# Tuning a nanobody against OCA1

The target is the putative tyrosine-protein phosphatase OCA1 from Clavispora lusitaniae.

Target sequence: MSASQAEHSVDPLENQRQITRAPDRRIIPPLNFCPVEKQLYRSGQPSIINQSFLQQLHLKTILWLASEEPMEDFLDYCSAQNINIEFVGMINDYNYTNINPWDSLDERTIQNALELICNKENYPLLVCCGMGRHRTGAVIGCLRRLQGWNLASVSEEYRRFSGARGGRILVELLIESFDVSSVSSDPDKLPDFLKKSVHEKK

Starting nanobody, numbered sequentially along the chain: QVQLVESGGGLVQAGGSLRLSCAASGITVSDSYMAWYRQDPGKQRALVARISPGGRLRYDDSVKGRFTISRDNAKNTVHLQMNSLKPEDTAVYYCNALSRSGRGNYWGQGTQVTVSS

Every structure and binding outcome here comes from computation rather than experiment.

## Round 1

The binder's CDR3 loop takes two mutations: G to L at position 104 and N to V at position 105. G104 grazes target N84, I85 and E86, while N105 rests against N84 and makes a backbone hydrogen bond to it.

This pair is predicted to underperform the parent sequence by far. No reliable binding pose emerges, perhaps because the loop needs glycine's flexibility or a polar neighbor for N84.

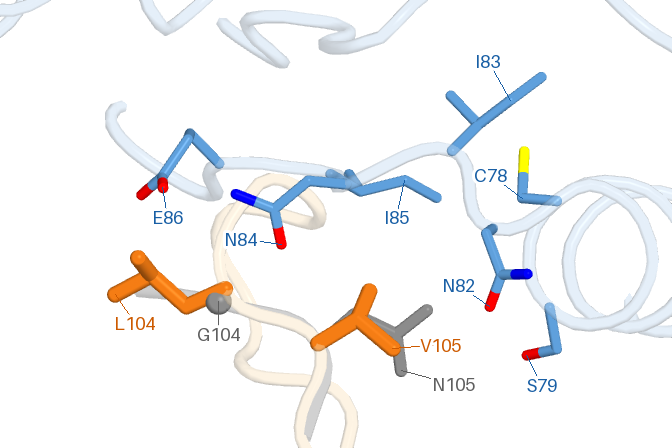
Binder G104 to L and N105 to V, overlaid on the parent pose near target N84, I85 and E86, with old side chains gray, new ones orange and target residues blue. Here and below, any dashes link polar atoms that lie close in one sampled model; the description keeps to bonds found in a majority of the models.

## Round 2

Next come S to I at position 30 and R to V at position 50. S30 has no lasting contact, whereas R50, in CDR2, forms salt bridges with target E72 and D76 and leans on L75.

Predicted binding deteriorates sharply, and the variant finds no settled position. Valine cannot pair with acidic side chains, which is a plausible cause.

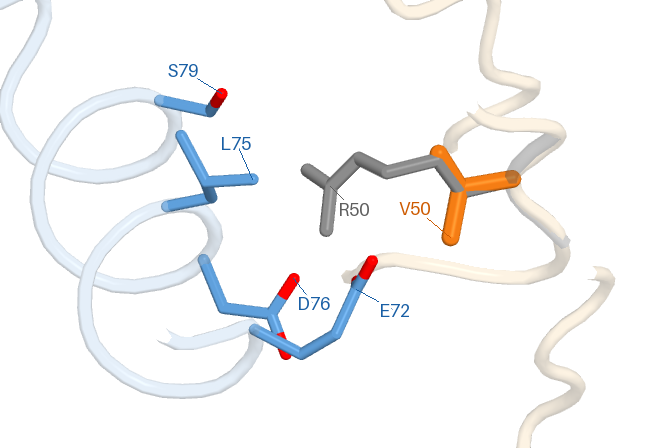
Binder R50 to V, overlaid on the parent pose beside target E72, L75 and D76.

## Round 3

This round combines Y to F at position 33, R to K at 50, S to L at 52 and G to N at 104. Y33, in CDR1, hydrogen-bonds to target E69 and lies against L75 and F87. R50 pairs with E72 and D76, while S52 and G104 make only glancing contact.

In silico, affinity falls far below the parent's, leaving the pose uncertain. Even conservative swaps remove chemistry, here tyrosine's hydroxyl and arginine's broad guanidinium group, though any of the four could be responsible.

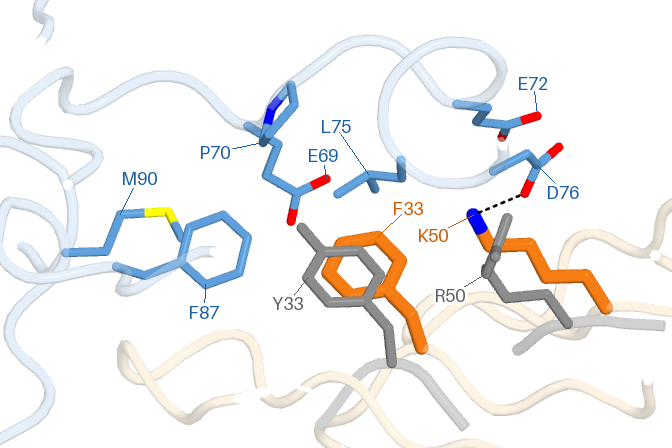
Binder Y33 to F and R50 to K, near target E69, E72, D76 and F87.

## Round 4

The mutations are Y to D at position 33, G to K at 54, N to H at 96 and R to E at 100. Y33 contacts target E69, L75 and F87, and R100 lies along F87 and M90. G54 and N96 just reach target Y96 and S79, respectively.

The set ranks far behind the parent in predicted binding, with no dependable pose. The two new carboxylates may be repelled by this acidic surface.

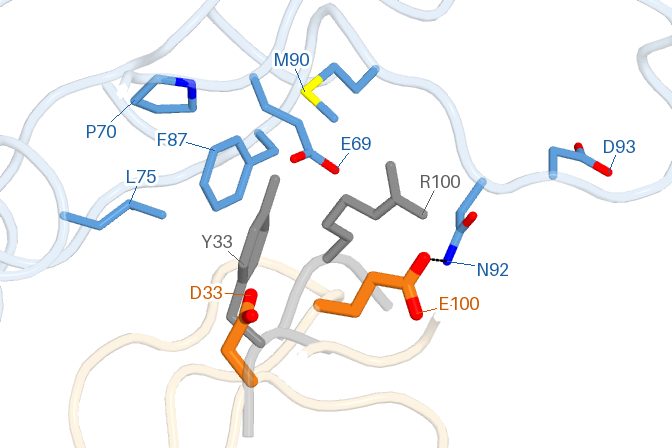
Binder Y33 to D and R100 to E, near target E69, F87, M90 and D93.

## Round 5

S to R at position 52 comes with N to F at position 105. S52 only brushes target E69, and N105 holds N84.

Predicted binding improves, and this variant becomes the parent sequence. R52 forms salt bridges with target E69 and E72 and hydrogen-bonds to the backbone of P70. F105 gives up N84 to settle against C78 and S79. Elsewhere, binder L47 gains target D76, while R100 loses M90 and W107 its hydrogen bond to N82. Added charge pairing and aromatic packing may both help.

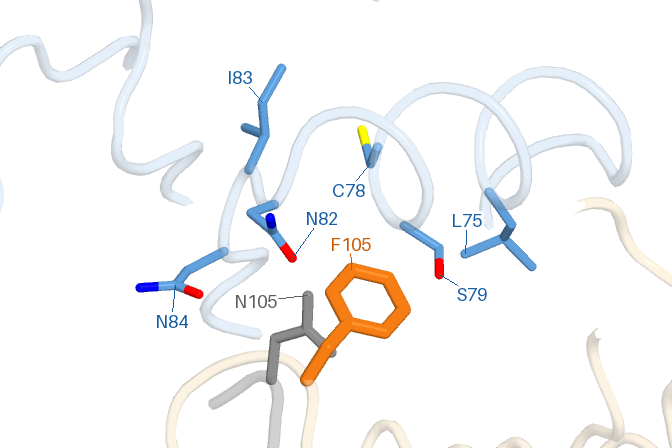
Binder N105 to F, near target L75, C78, S79 and N84.

## Round 6

The single mutation is S to V at position 99, a CDR3 residue that skims target F87.

Computed affinity declines, so serine stays. V99 makes no persistent target contact, and the contacts alone do not explain the drop.

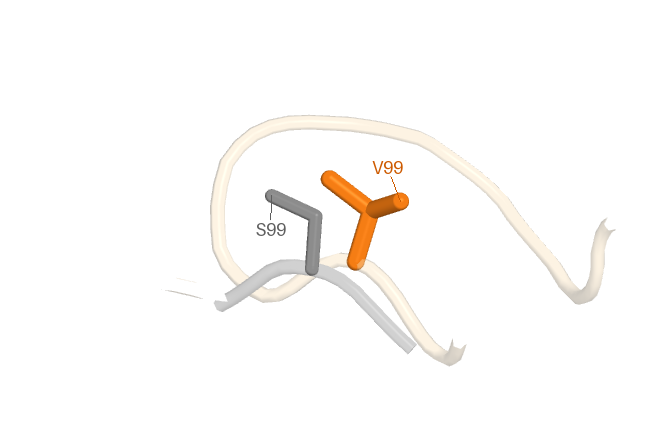
Binder S99 to V, with no target residue close enough to draw.

## Round 7

CDR2 receives R to W at position 50 and R to Y at position 56. R50 pairs with target E72 and D76, while R56 has no regular partner.

These mutations are predicted to underperform the parent badly, and no clear pose forms. Aromatic bulk seems a poor substitute for positive charge facing two acids.

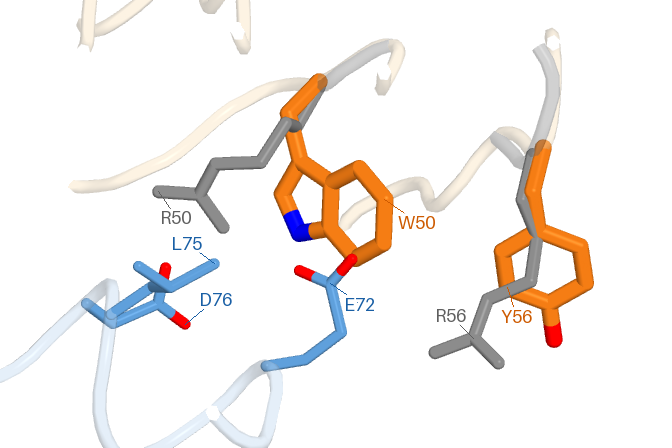
Binder R50 to W and R56 to Y, overlaid on the parent pose near target E72, L75 and D76.

## Round 8

Here we have S to Q at position 30, R to K at 58, S to K at 99 and F to Y at 105. The serines lightly touch target Y94 and F87, respectively. R58 rests on E72, and F105 on C78 and S79.

Binding is expected to deteriorate greatly, and the variant cannot be placed reliably. A long lysine at 99 or an extra hydroxyl at 105 might fit poorly, but neither is tested alone.

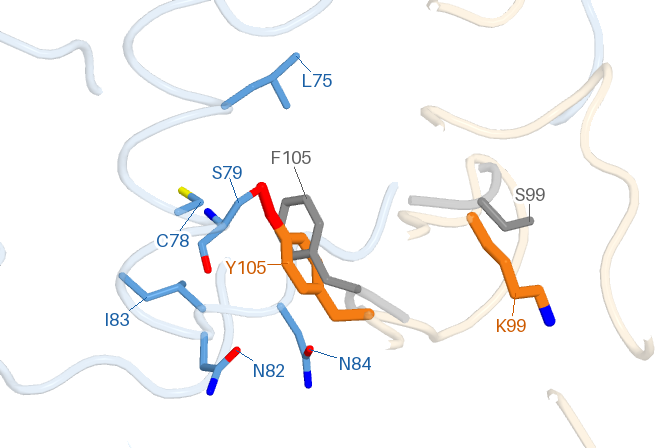
Binder F105 to Y and S99 to K, with target C78, S79 and N84.

## Round 9

Y to F at position 33 joins R to S at 100, G to V at 102 and R to T at 103. Y33 hydrogen-bonds to target E69, and R100 now contacts F87 and Y94. G102 grazes E86, with which R103 forms a salt bridge.

Modelled affinity drops steeply, without a convincing pose. Removing two positive charges and a hydroxyl probably costs too many polar contacts at once.

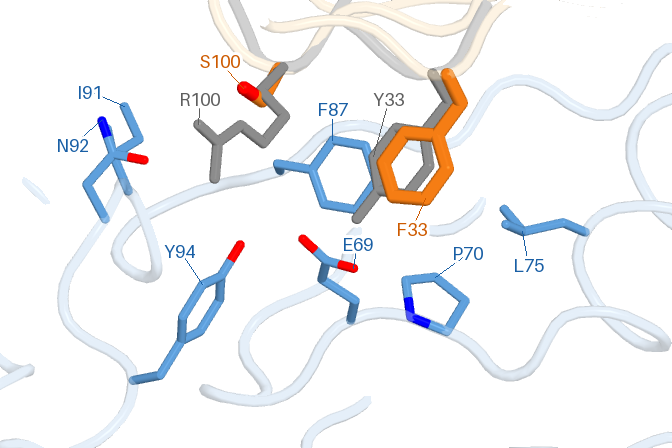
Binder Y33 to F and R100 to S, near target E69, F87 and Y94.

## Round 10

This variant carries R to S at position 52, R to K at 58, S to G at 99 and G to R at 104. R52 bridges target E69 and E72, R58 leans on E72, and the other two make only faint contact.

Its predicted standing is far below the parent's, with the pose unresolved. Losing the R52 salt bridges is a likely contributor.

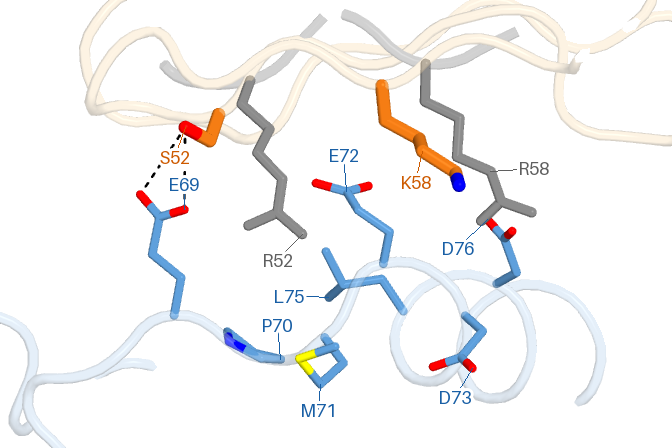
Binder R52 to S and R58 to K, near target E69, P70 and E72.

## Round 11

The only mutation is R to S at position 58. This arginine began in a salt bridge with target D76, but in the current parent it simply lies against E72.

Predicted binding improves, and S58 is carried forward. The serine hydrogen-bonds to target E72, and binder L47 and R50 now nestle against E72 too, giving up their packing and salt bridge with D76. A smaller side chain may relieve crowding among the CDR2 arginines.

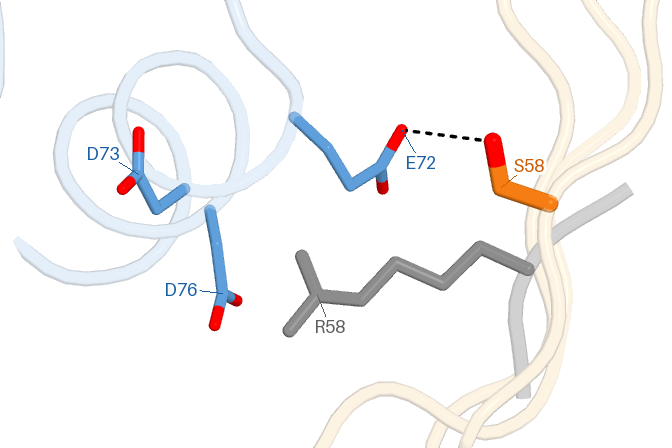
Binder R58 to S, beside target E72, D73 and D76.

## Round 12

R to N at position 52 is paired with L to V at position 98. R52 engages target E69, P70 and E72, and L98 sits against I85 and F87.

In silico, affinity declines heavily, and no trustworthy pose remains. Both replacements are shorter and asparagine is uncharged, so they may fail to hold their partners.

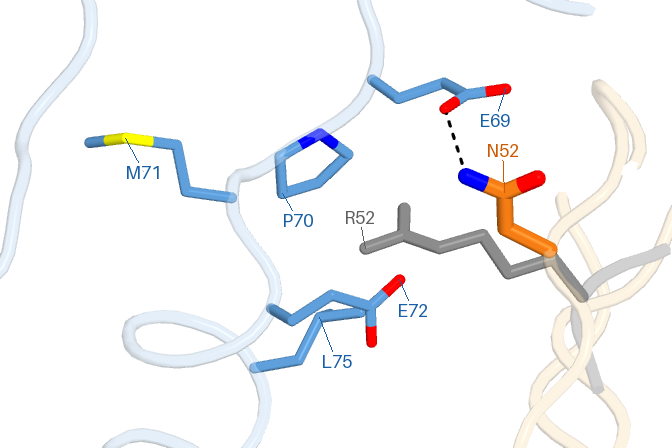
Binder R52 to N, near target E69, P70 and E72.

## Round 13

CDR3 takes L to K at position 98, S to L at 101, R to H at 103 and G to P at 104. L98 contacts target I85 and F87, and S101 has no stable partner. R103 now only skims N84, E86 and N122, while G104 makes a backbone hydrogen bond to N84.

The set is predicted to outperform the parent, and all four mutations are kept. K98 hydrogen-bonds to target N84 and the backbone of I85, and L101 covers E86, F87 and V88. H103 and P104 hardly touch the target. Binder R100 gains a backbone-to-backbone hydrogen bond with F87, and G102 a backbone hydrogen bond to E86. Together, the changes appear to seat the loop along this target strand.

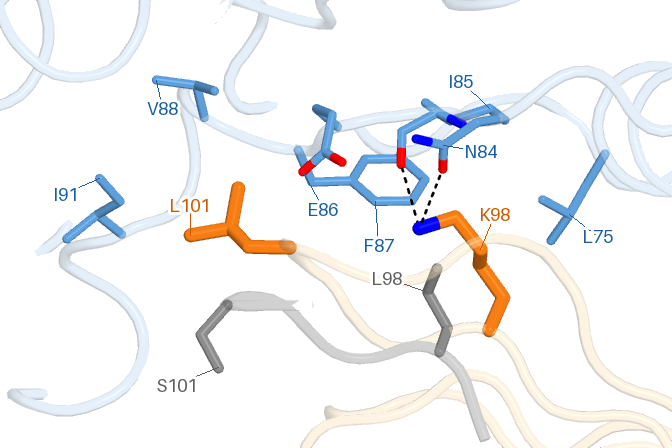
Binder L98 to K and S101 to L, along target N84 through V88.

## Round 14

Next are K to D at position 98 and R to K at position 100. K98 holds target N84 and I85. R100 lies against F87 and M90, hydrogen-bonds to both backbones and forms a salt bridge with D93.

Expected binding weakens drastically, with no well-defined pose. Aspartate cannot donate lysine's hydrogen bonds, and lysine may not reproduce arginine's wider network.

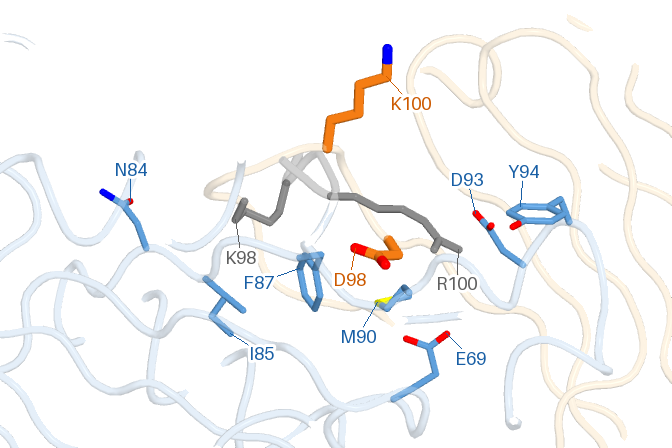
Binder K98 to D and R100 to K, near target N84, I85, F87 and D93.

## Round 15

This round makes one mutation, G to E at position 102, where the binder backbone hydrogen-bonds to target E86.

Computed affinity falls relative to the parent, so glycine remains. E102 keeps that bond, but binder R100 loses its salt bridge to D93 and L101 its contact with F87. An added acid near E86, or reduced flexibility, may nudge the loop out of place.

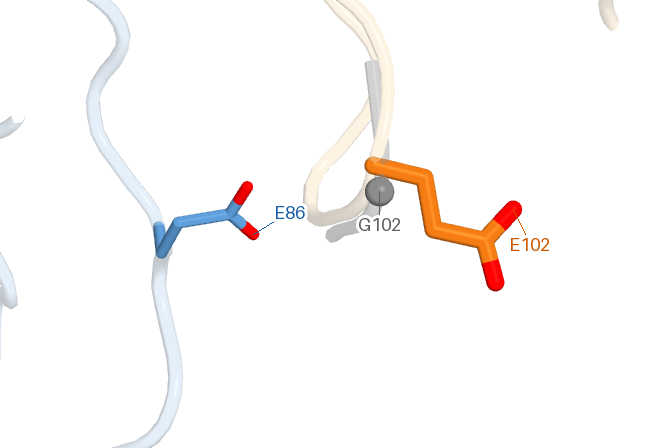
Binder G102 to E, beside target E86.

## Round 16

The mutations are R to Y at position 50 and R to I at position 52. Both arginines form salt bridges with target E72, and R52 also pairs with E69.

The variant is predicted to trail the parent by a wide margin and has no secure pose. As in earlier rounds, this acidic patch appears to need its arginines.

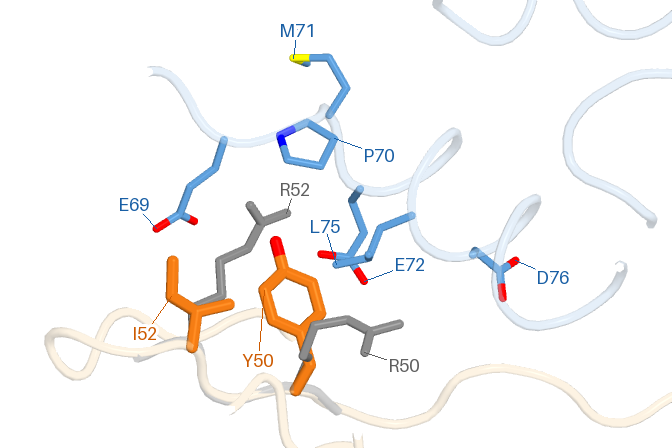
Binder R50 to Y and R52 to I, overlaid on the parent pose near target E69, E72 and D76.

## Round 17

K to L at position 98 and H to R at position 103 restore two starting residues. K98 hydrogen-bonds to target N84 and I85, while H103 brushes N84 and E86.

Predicted binding deteriorates severely, and the pose shifts. L98 meets target F87 and R103 forms a salt bridge with E86, but binder R100 loses its F87 backbone bond and D93 salt bridge, and L101 leaves E86. The loop's fit seems to depend on K98, H103 or both.

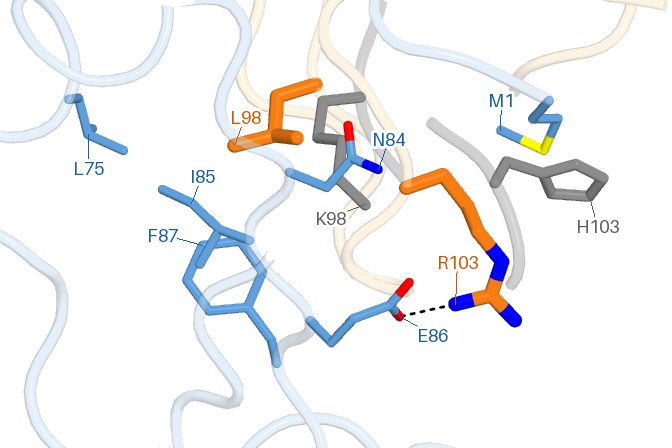
Binder K98 to L and H103 to R, near target N84 through F87.

## What this target wants from a binder

The best design comes from round 13, and its predicted binding is far better than the starting nanobody's. It carries R52 and F105 from round 5, S58 from round 11, and K98, L101, H103 and P104.

Final sequence: QVQLVESGGGLVQAGGSLRLSCAASGITVSDSYMAWYRQDPGKQRALVARIRPGGRLSYDDSVKGRFTISRDNAKNTVHLQMNSLKPEDTAVYYCNAKSRLGHPFYWGQGTQVTVSS

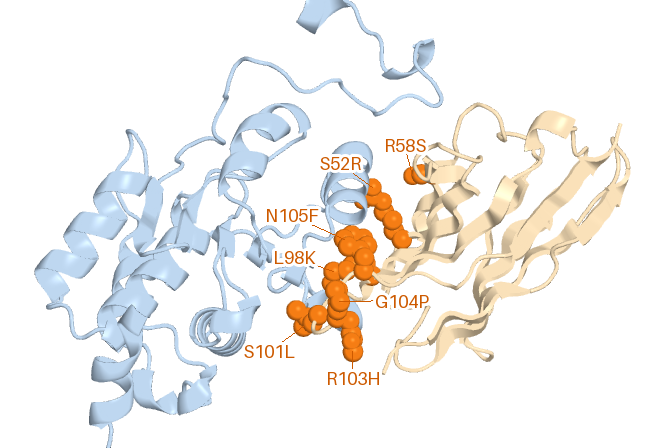
The final complex, with the target pale blue, the binder pale orange and side chains that differ from the start as orange spheres.

At target E69 and E72, the predictions favor arginines at binder positions 50 and 52, with a small hydrogen-bonding serine at 58. More positive charge is not automatically better, since serine beats arginine there. Aromatic rings cover the nearby surface: binder Y33 against L75 and F87, and F105 against L75, C78 and S79, though neither is tested alone.

Along target N84 through V88, they favor a CDR3 that bonds to the backbone. Lysine at 98 donates hydrogen bonds, arginine at 100 reaches F87, M90 and D93, and leucine at 101 adds nonpolar packing. Serine is preferred to valine at 99, and glycine to glutamate at 102.

The predictions argue against replacing binder R50, R52 or R100, and against adding acidic side chains at this interface. Most of that evidence comes from combined mutations, so it supports the overall pattern more firmly than any single residue.